Editing an antibody against an ArnR1-like winged helix protein

The target was an ArnR1-like winged helix-turn-helix domain-containing protein from Nitrososphaerota, possibly a single domain of the full protein. The site spanned strands, the loop between them, and neighbouring loops and helices.

Target sequence: MKNRSEIEIMAAILNAAVSNWEYKTTIMINAGVSHSQLTRYLMTAVDRKLMEYSEITGLYRTAEPGLIFIKKHEEMCRIFPAISDLPEVSHTNNYVVNESLSE

Starting antibody Fv: VH: EVKLEESGGGLVQPGRSMKLSCVASGFTFSAAILNWVRQSPEKGLEWIAQIIKTVKKIETYYSDSVKGRFTISRDDSKSSVYLQMKNLRSEDMGIYYCTWTTKKSDNWGQGTSVTVSS VL: DVVMTQTPLSLPVSLGDQASISCRSSQSLVSGDEETNIHWYLQKPGQSPKLLIHRISNRASGVPDRFSGSGSGTDFTLKISRVEAEDLGVYFCSQLSPGSTTFGGGTKLELK

Nothing here was measured: every structure and every effect on binding was predicted. Residues are numbered sequentially along each chain, with the antibody's marked heavy or light. The starting design served as the current lead until a variant improved on it.

The first variant, heavy V55F with light R55S, was predicted to bind far worse. Heavy Val55 had rested against target Val18, Ala63 and Leu67, while light Arg55 had hydrogen-bonded to the backbone of target Glu55 and lain along Ile56, Thr57 and Gly58. The variant could not be placed reliably on the target, so crowding by phenylalanine and lost reach with serine were only possible causes.

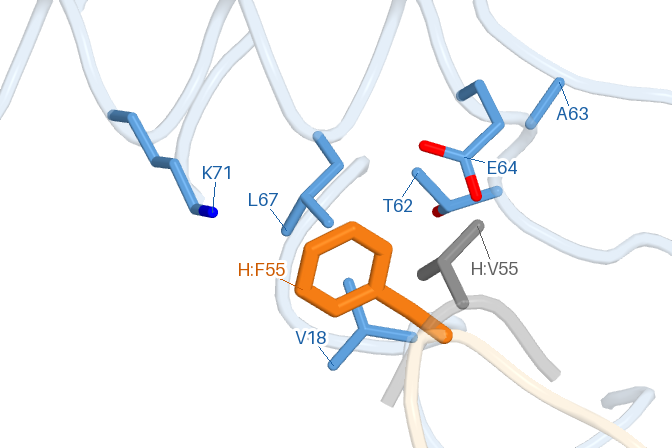
Heavy V55F overlaid on the lead's pose, with the old side chain gray, the new one orange, and target residues including Val18, Ala63 and Leu67 blue. Dashes in these pictures mark polar contacts in a single prediction; the description keeps to bonds found in a majority of the models.

Heavy E59D with light E35Y/N37D sharply decreased predicted affinity and left no trustworthy pose. Light Glu35 had touched target Tyr23, and light Asn37 had hydrogen-bonded to that tyrosine and the target Thr57 backbone. Aspartate lacks asparagine's hydrogen-bond donor, which may have mattered.

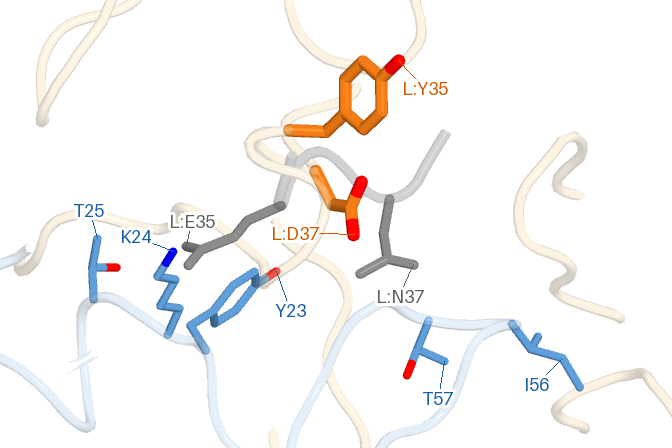
Light N37D and E35Y beside target Tyr23, Thr25 and Thr57.

With heavy V55M/T101M and light R55D, predicted affinity decreased steeply. Heavy Thr101 had sat against target Ile56. The new contacts were uncertain, but replacing light Arg55 with aspartate would remove a donor and put negative charge near target Glu55.

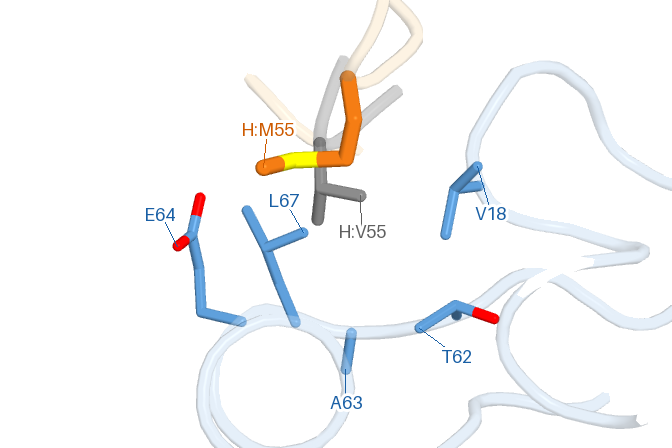
Heavy V55M overlaid on the lead's pose near target Val18, Ala63 and Leu67.

Heavy K57F/K104Y with light S97T was predicted to bind much worse, with no dependable placement. The original residues had only grazed the target, at Ser19, Glu55, Ile56 and Tyr23, so their contacts did not explain the loss.

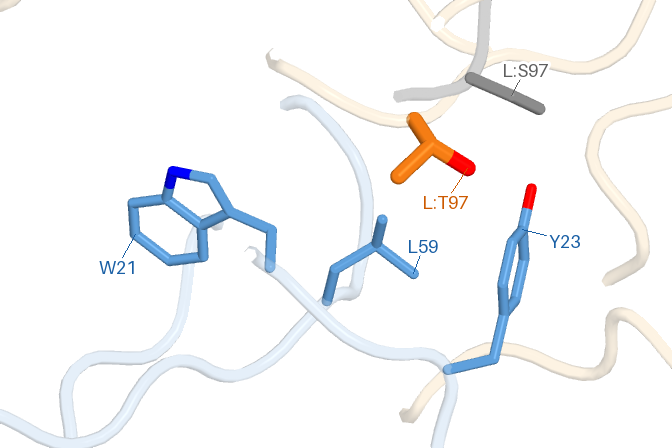
Light S97T near target Trp21, Tyr23 and Leu59.

Light S31G/S97Q/P98S left predicted affinity about unchanged and was not kept. Light Ser31's hydrogen bond to target Thr25 disappeared, as did light Pro98's packing against target Leu59, and light Gln97 found no lasting partner. New hydrogen bonds may have compensated, joining the light Val30 backbone to target Tyr23 and light His54 to the target Ile56 backbone.

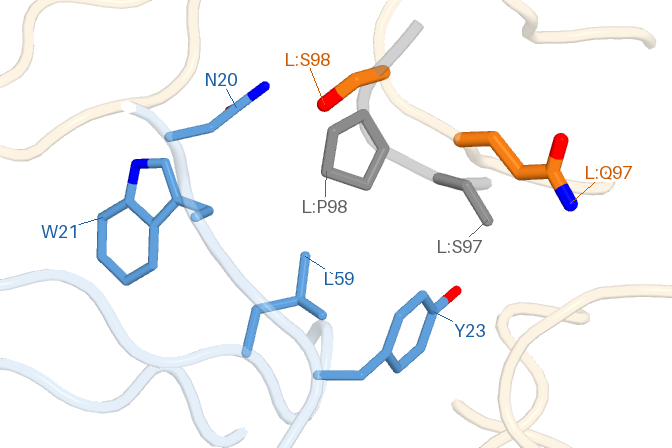
Light P98S and S97Q with target Asn20, Trp21, Tyr23 and Leu59.

Heavy T101H with light R55I brought a large decrease in predicted affinity. Both original residues had contacted target Ile56, and isoleucine could not reproduce arginine's side-chain hydrogen bond. The hold on that loop may have suffered, though no reliable structure showed how.

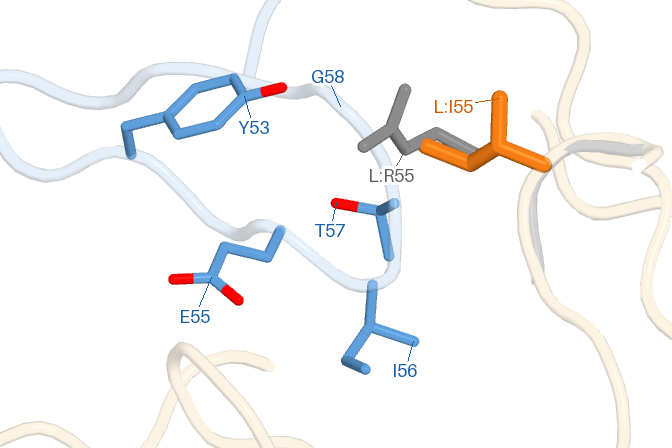
Light R55I overlaid on the lead's pose along target Glu55 to Gly58.

Heavy V55L/K103M/K104Y was predicted to bind far worse, and its pose was unresolved. Heavy Lys103 had lain against target Glu52 and Tyr53 and paired backbones with target Glu55. Removing lysines near those acidic residues could have hurt, as could reshaping heavy Val55.

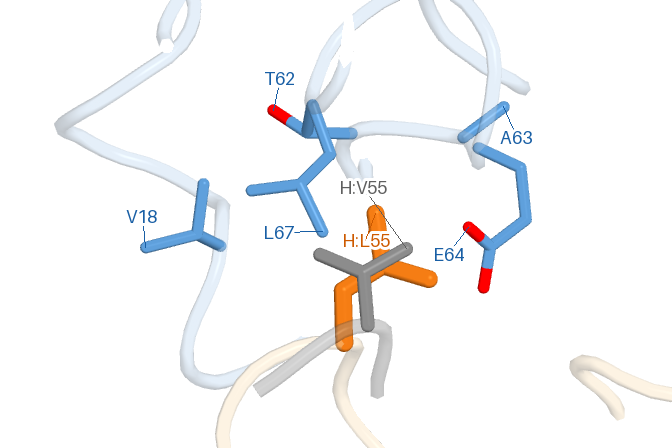
Heavy V55L overlaid on the lead's pose beside target Val18, Ala63 and Leu67.

For heavy I33P with light S31N/N37T, predicted affinity decreased greatly. Heavy Ile33 had leaned on target Trp21, while light Ser31 and Asn37 had supplied hydrogen bonds. Proline might have distorted its loop, or threonine fallen short of asparagine's partners, but the model was too uncertain to tell.

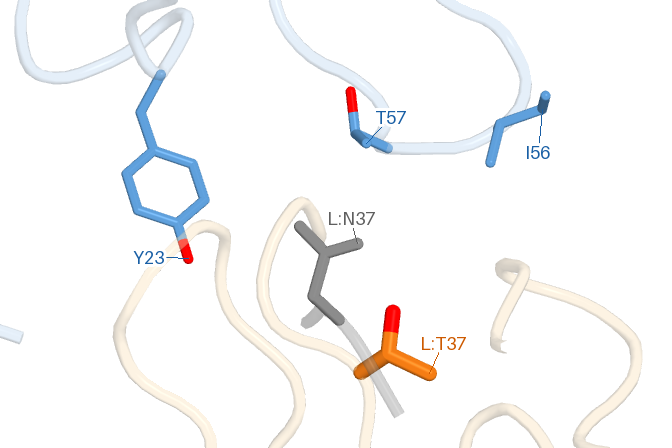
Light N37T with target Tyr23, Ile56 and Thr57.

Heavy A31I with light N37L was predicted to bind much worse and gave no credible complex. Heavy Ala31 had made only glancing contact. The likelier culprit was light Leu37, close to asparagine in size but unable to make its hydrogen bonds to target Tyr23 and Thr57.

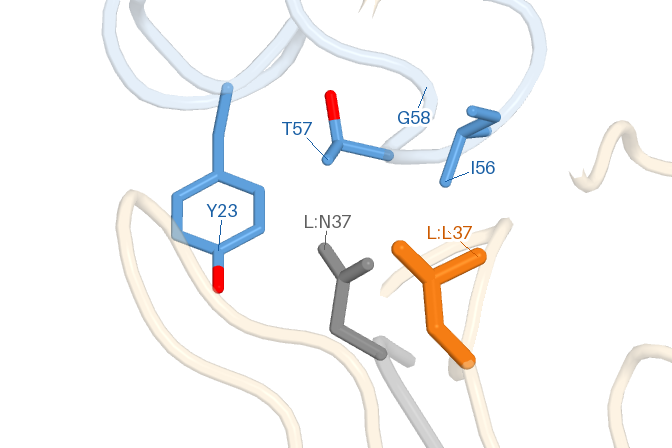
Light N37L near target Tyr23, Thr57 and Gly58.

Heavy K57N with light H39F/P98I decreased predicted affinity markedly. Light Pro98 had packed against target Leu59, whereas heavy Lys57 and light His39 had merely brushed target Ser19 and Ile56, respectively. Without a dependable pose, the cause stayed open.

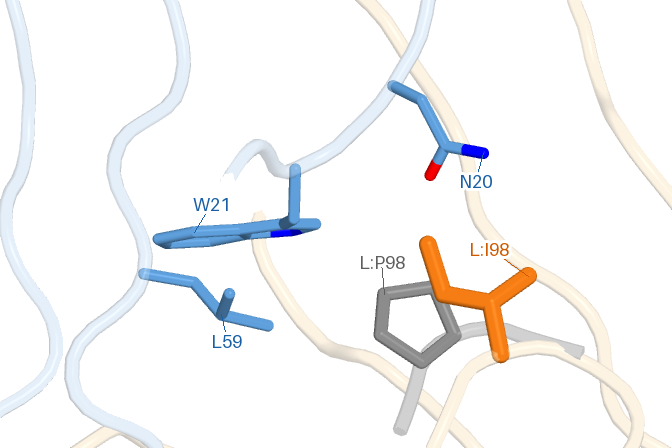
Light P98I overlaid on the lead's pose near target Asn20, Trp21 and Leu59.

Heavy V55I/K104R was predicted to bind far worse and could not be positioned with confidence. Both edits preserved chemistry while adding size, the first near target Val18 and Leu67, the second near target Glu55 and Ile56. Space may have been tight, but the old contacts hardly explained so large an effect.

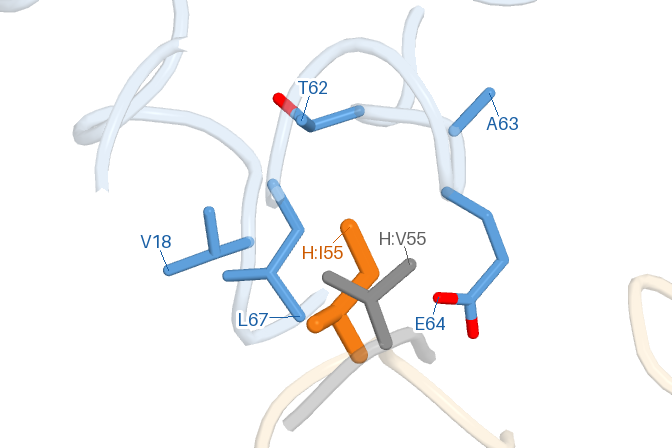
Heavy V55I overlaid on the lead's pose by target Val18, Ala63 and Leu67.

After heavy T54Y/I58V/S105N, predicted affinity decreased sharply, with no reliable pose. Heavy Thr54 had hydrogen-bonded to the target Val18 backbone and nestled against Ser19 and Asn20, while the other edited residues had made little or no contact. Tyrosine may have been too bulky for that close approach.

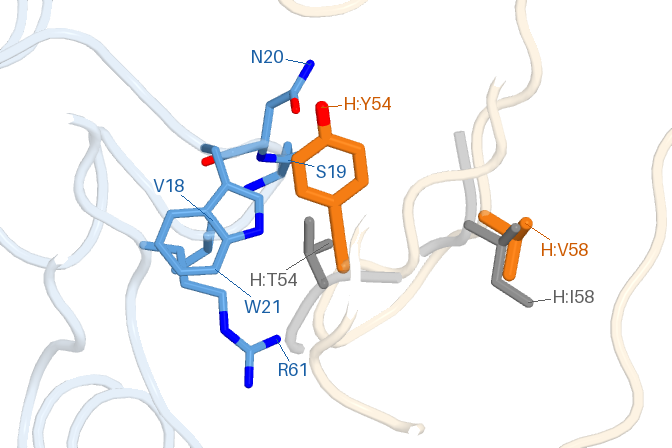
Heavy T54Y and I58V overlaid on the lead's pose near target Val18 to Trp21.

Heavy K103S with light L96F increased predicted affinity and became the current lead. Heavy Ser103 gave up lysine's packing against target Glu52 and Tyr53 but kept the backbone bond to Glu55, which needs no long side chain. Light Phe96 met target Thr57 as leucine had, perhaps more snugly with its broad ring, and light His54 gained a hydrogen bond to the target Ile56 backbone. Neither edit could be credited alone.

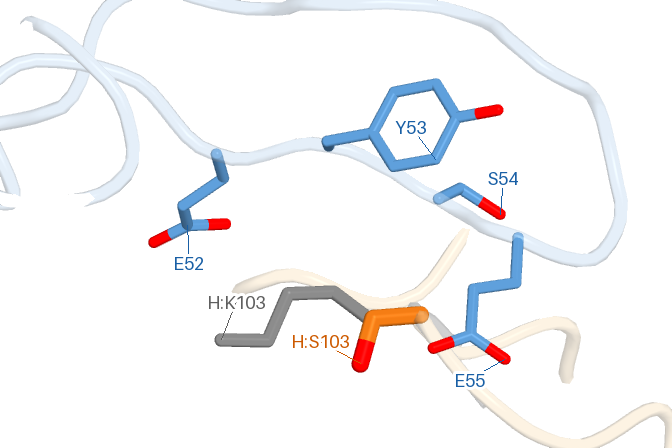
Heavy K103S alongside target Glu52 to Glu55.

Heavy A31Y/S105D/D106E, added to that lead, was predicted to bind better and was carried forward. Where alanine had scarcely reached, heavy Tyr31 packed against target Arg61 and Glu64 and hydrogen-bonded to the latter, a plausible source of the gain. The new acidic residues made little or no contact. Elsewhere, heavy Ser103 gained a hydrogen bond to target Glu52, while heavy Lys53 lost its bond to target Arg61, and light His54 and Arg55 lost theirs to the target Ile56 backbone.

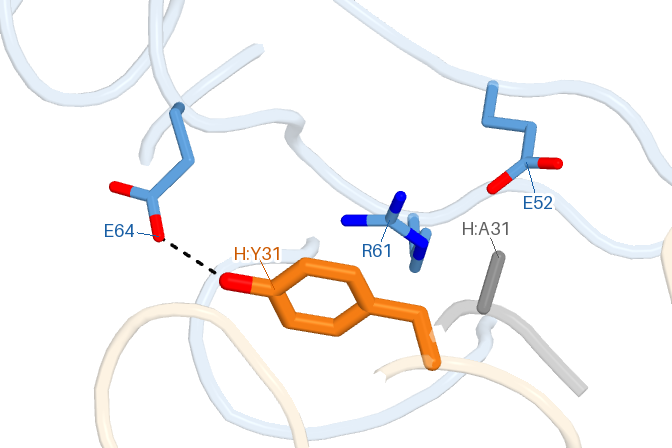
Heavy A31Y with target Glu52, Arg61 and Glu64.

Heavy I33F/V55I with light F96L decreased predicted affinity. Heavy Phe33 extended its contacts from target Trp21 to Thr57 and Leu59, but heavy Ile55 lost valine's packing against target Thr62 and Ala63, and light Leu96 no longer rested on target Thr57. Hydrogen bonds also shifted: some formed, while others broke, including heavy Tyr61's to target Asn20 and heavy Ser103's to target Glu52. The larger heavy-chain residues may have nudged the interface out of register.

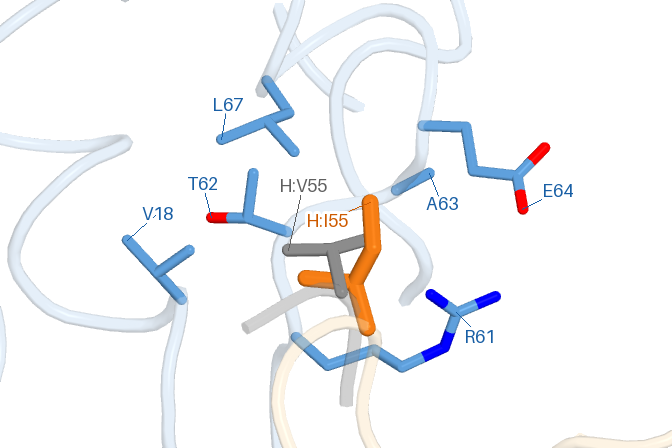
Heavy V55I among target Val18, Thr62, Ala63, Glu64 and Leu67.

With heavy K56V/E59L and light P98V, predicted affinity increased, making this variant the current lead. Heavy Val56 lost a backbone bond to target Val18 but kept the packing there and added Ser19 and Leu67. Heavy Leu59 settled against target Asn20, where glutamate had only skimmed Ser19, and heavy Ile52 gained contact with target Trp21. Added nonpolar packing probably outweighed the losses, which included heavy Thr54's hydrogen bond and light Pro98's closer contact with target Leu59.

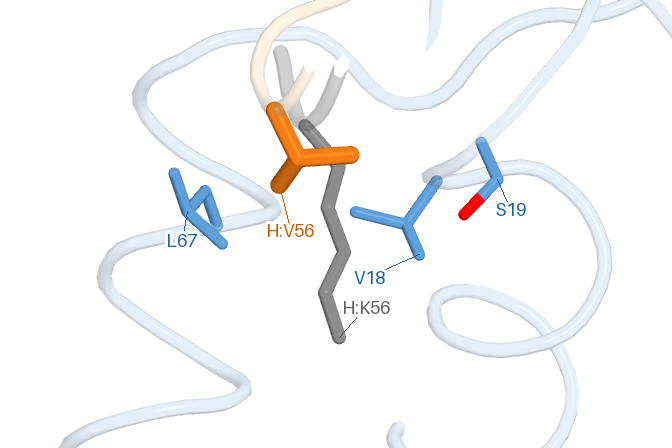
Heavy K56V beside target Val18, Ser19 and Leu67.

Heavy L59F with light R55I was predicted to bind worse. Heavy Phe59 covered target Ser19 as well as Asn20, though heavy Lys57 lost its packing on that serine. Light Ile55 still met target Ile56 and Thr57 but lacked arginine's contact with Gly58 and its hydrogen bonds to Tyr53 and the Glu55 backbone. This suggested that packing alone was a poor substitute there.

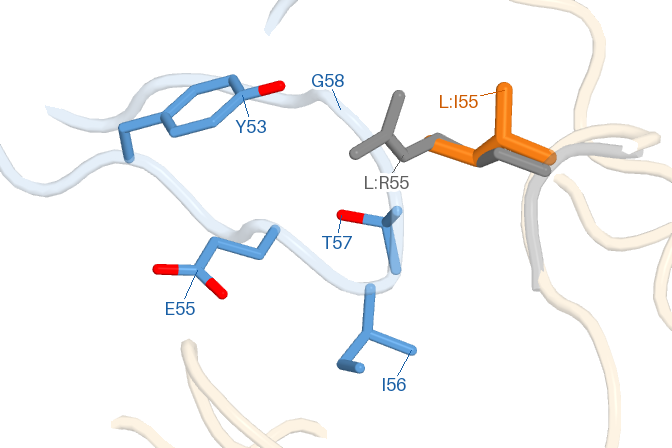
Light R55I near target Tyr53 and Glu55 to Gly58.

The best design overall carried heavy A31Y/K56V/E59L/K103S/S105D/D106E and light L96F/P98V, and was predicted to bind far better than the start.

Final sequence: VH: EVKLEESGGGLVQPGRSMKLSCVASGFTFSYAILNWVRQSPEKGLEWIAQIIKTVVKILTYYSDSVKGRFTISRDDSKSSVYLQMKNLRSEDMGIYYCTWTTSKDENWGQGTSVTVSS VL: DVVMTQTPLSLPVSLGDQASISCRSSQSLVSGDEETNIHWYLQKPGQSPKLLIHRISNRASGVPDRFSGSGSGTDFTLKISRVEAEDLGVYFCSQFSVGSTTFGGGTKLELK

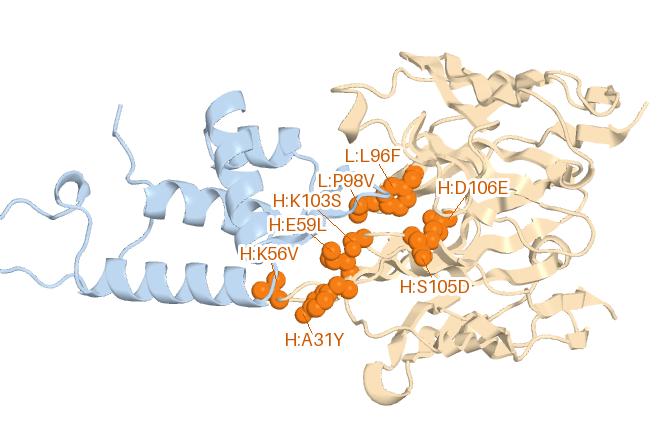
The final complex, with the target pale blue, the antibody pale orange and side chains that differ from the start as orange spheres.

Because edits always came in groups, the preferences of single positions remained inferences. Around the target loop at Glu55 to Thr57, the predictions favored hydrogen-bond donors at light Asn37, His54 and Arg55, supported by packing from light Phe96 and heavy Thr101. A small polar residue sufficed at heavy 103, and heavy Lys104 formed a salt bridge with target Glu55 in the final model. Across the site, they favored compact valines at heavy 55 and 56 against the target's Val18 and Leu67 patch, aliphatic residues at heavy 33, 52 and 59 by target Trp21 and Asn20, and tyrosines at heavy 31 and 61 to hydrogen-bond with target Glu64 and Asn20.

The predictions argued against replacing light Asn37 or Arg55, enlarging heavy Thr54 or Val55, and exchanging heavy Lys104. Every variant that included one of those changes was predicted to bind worse.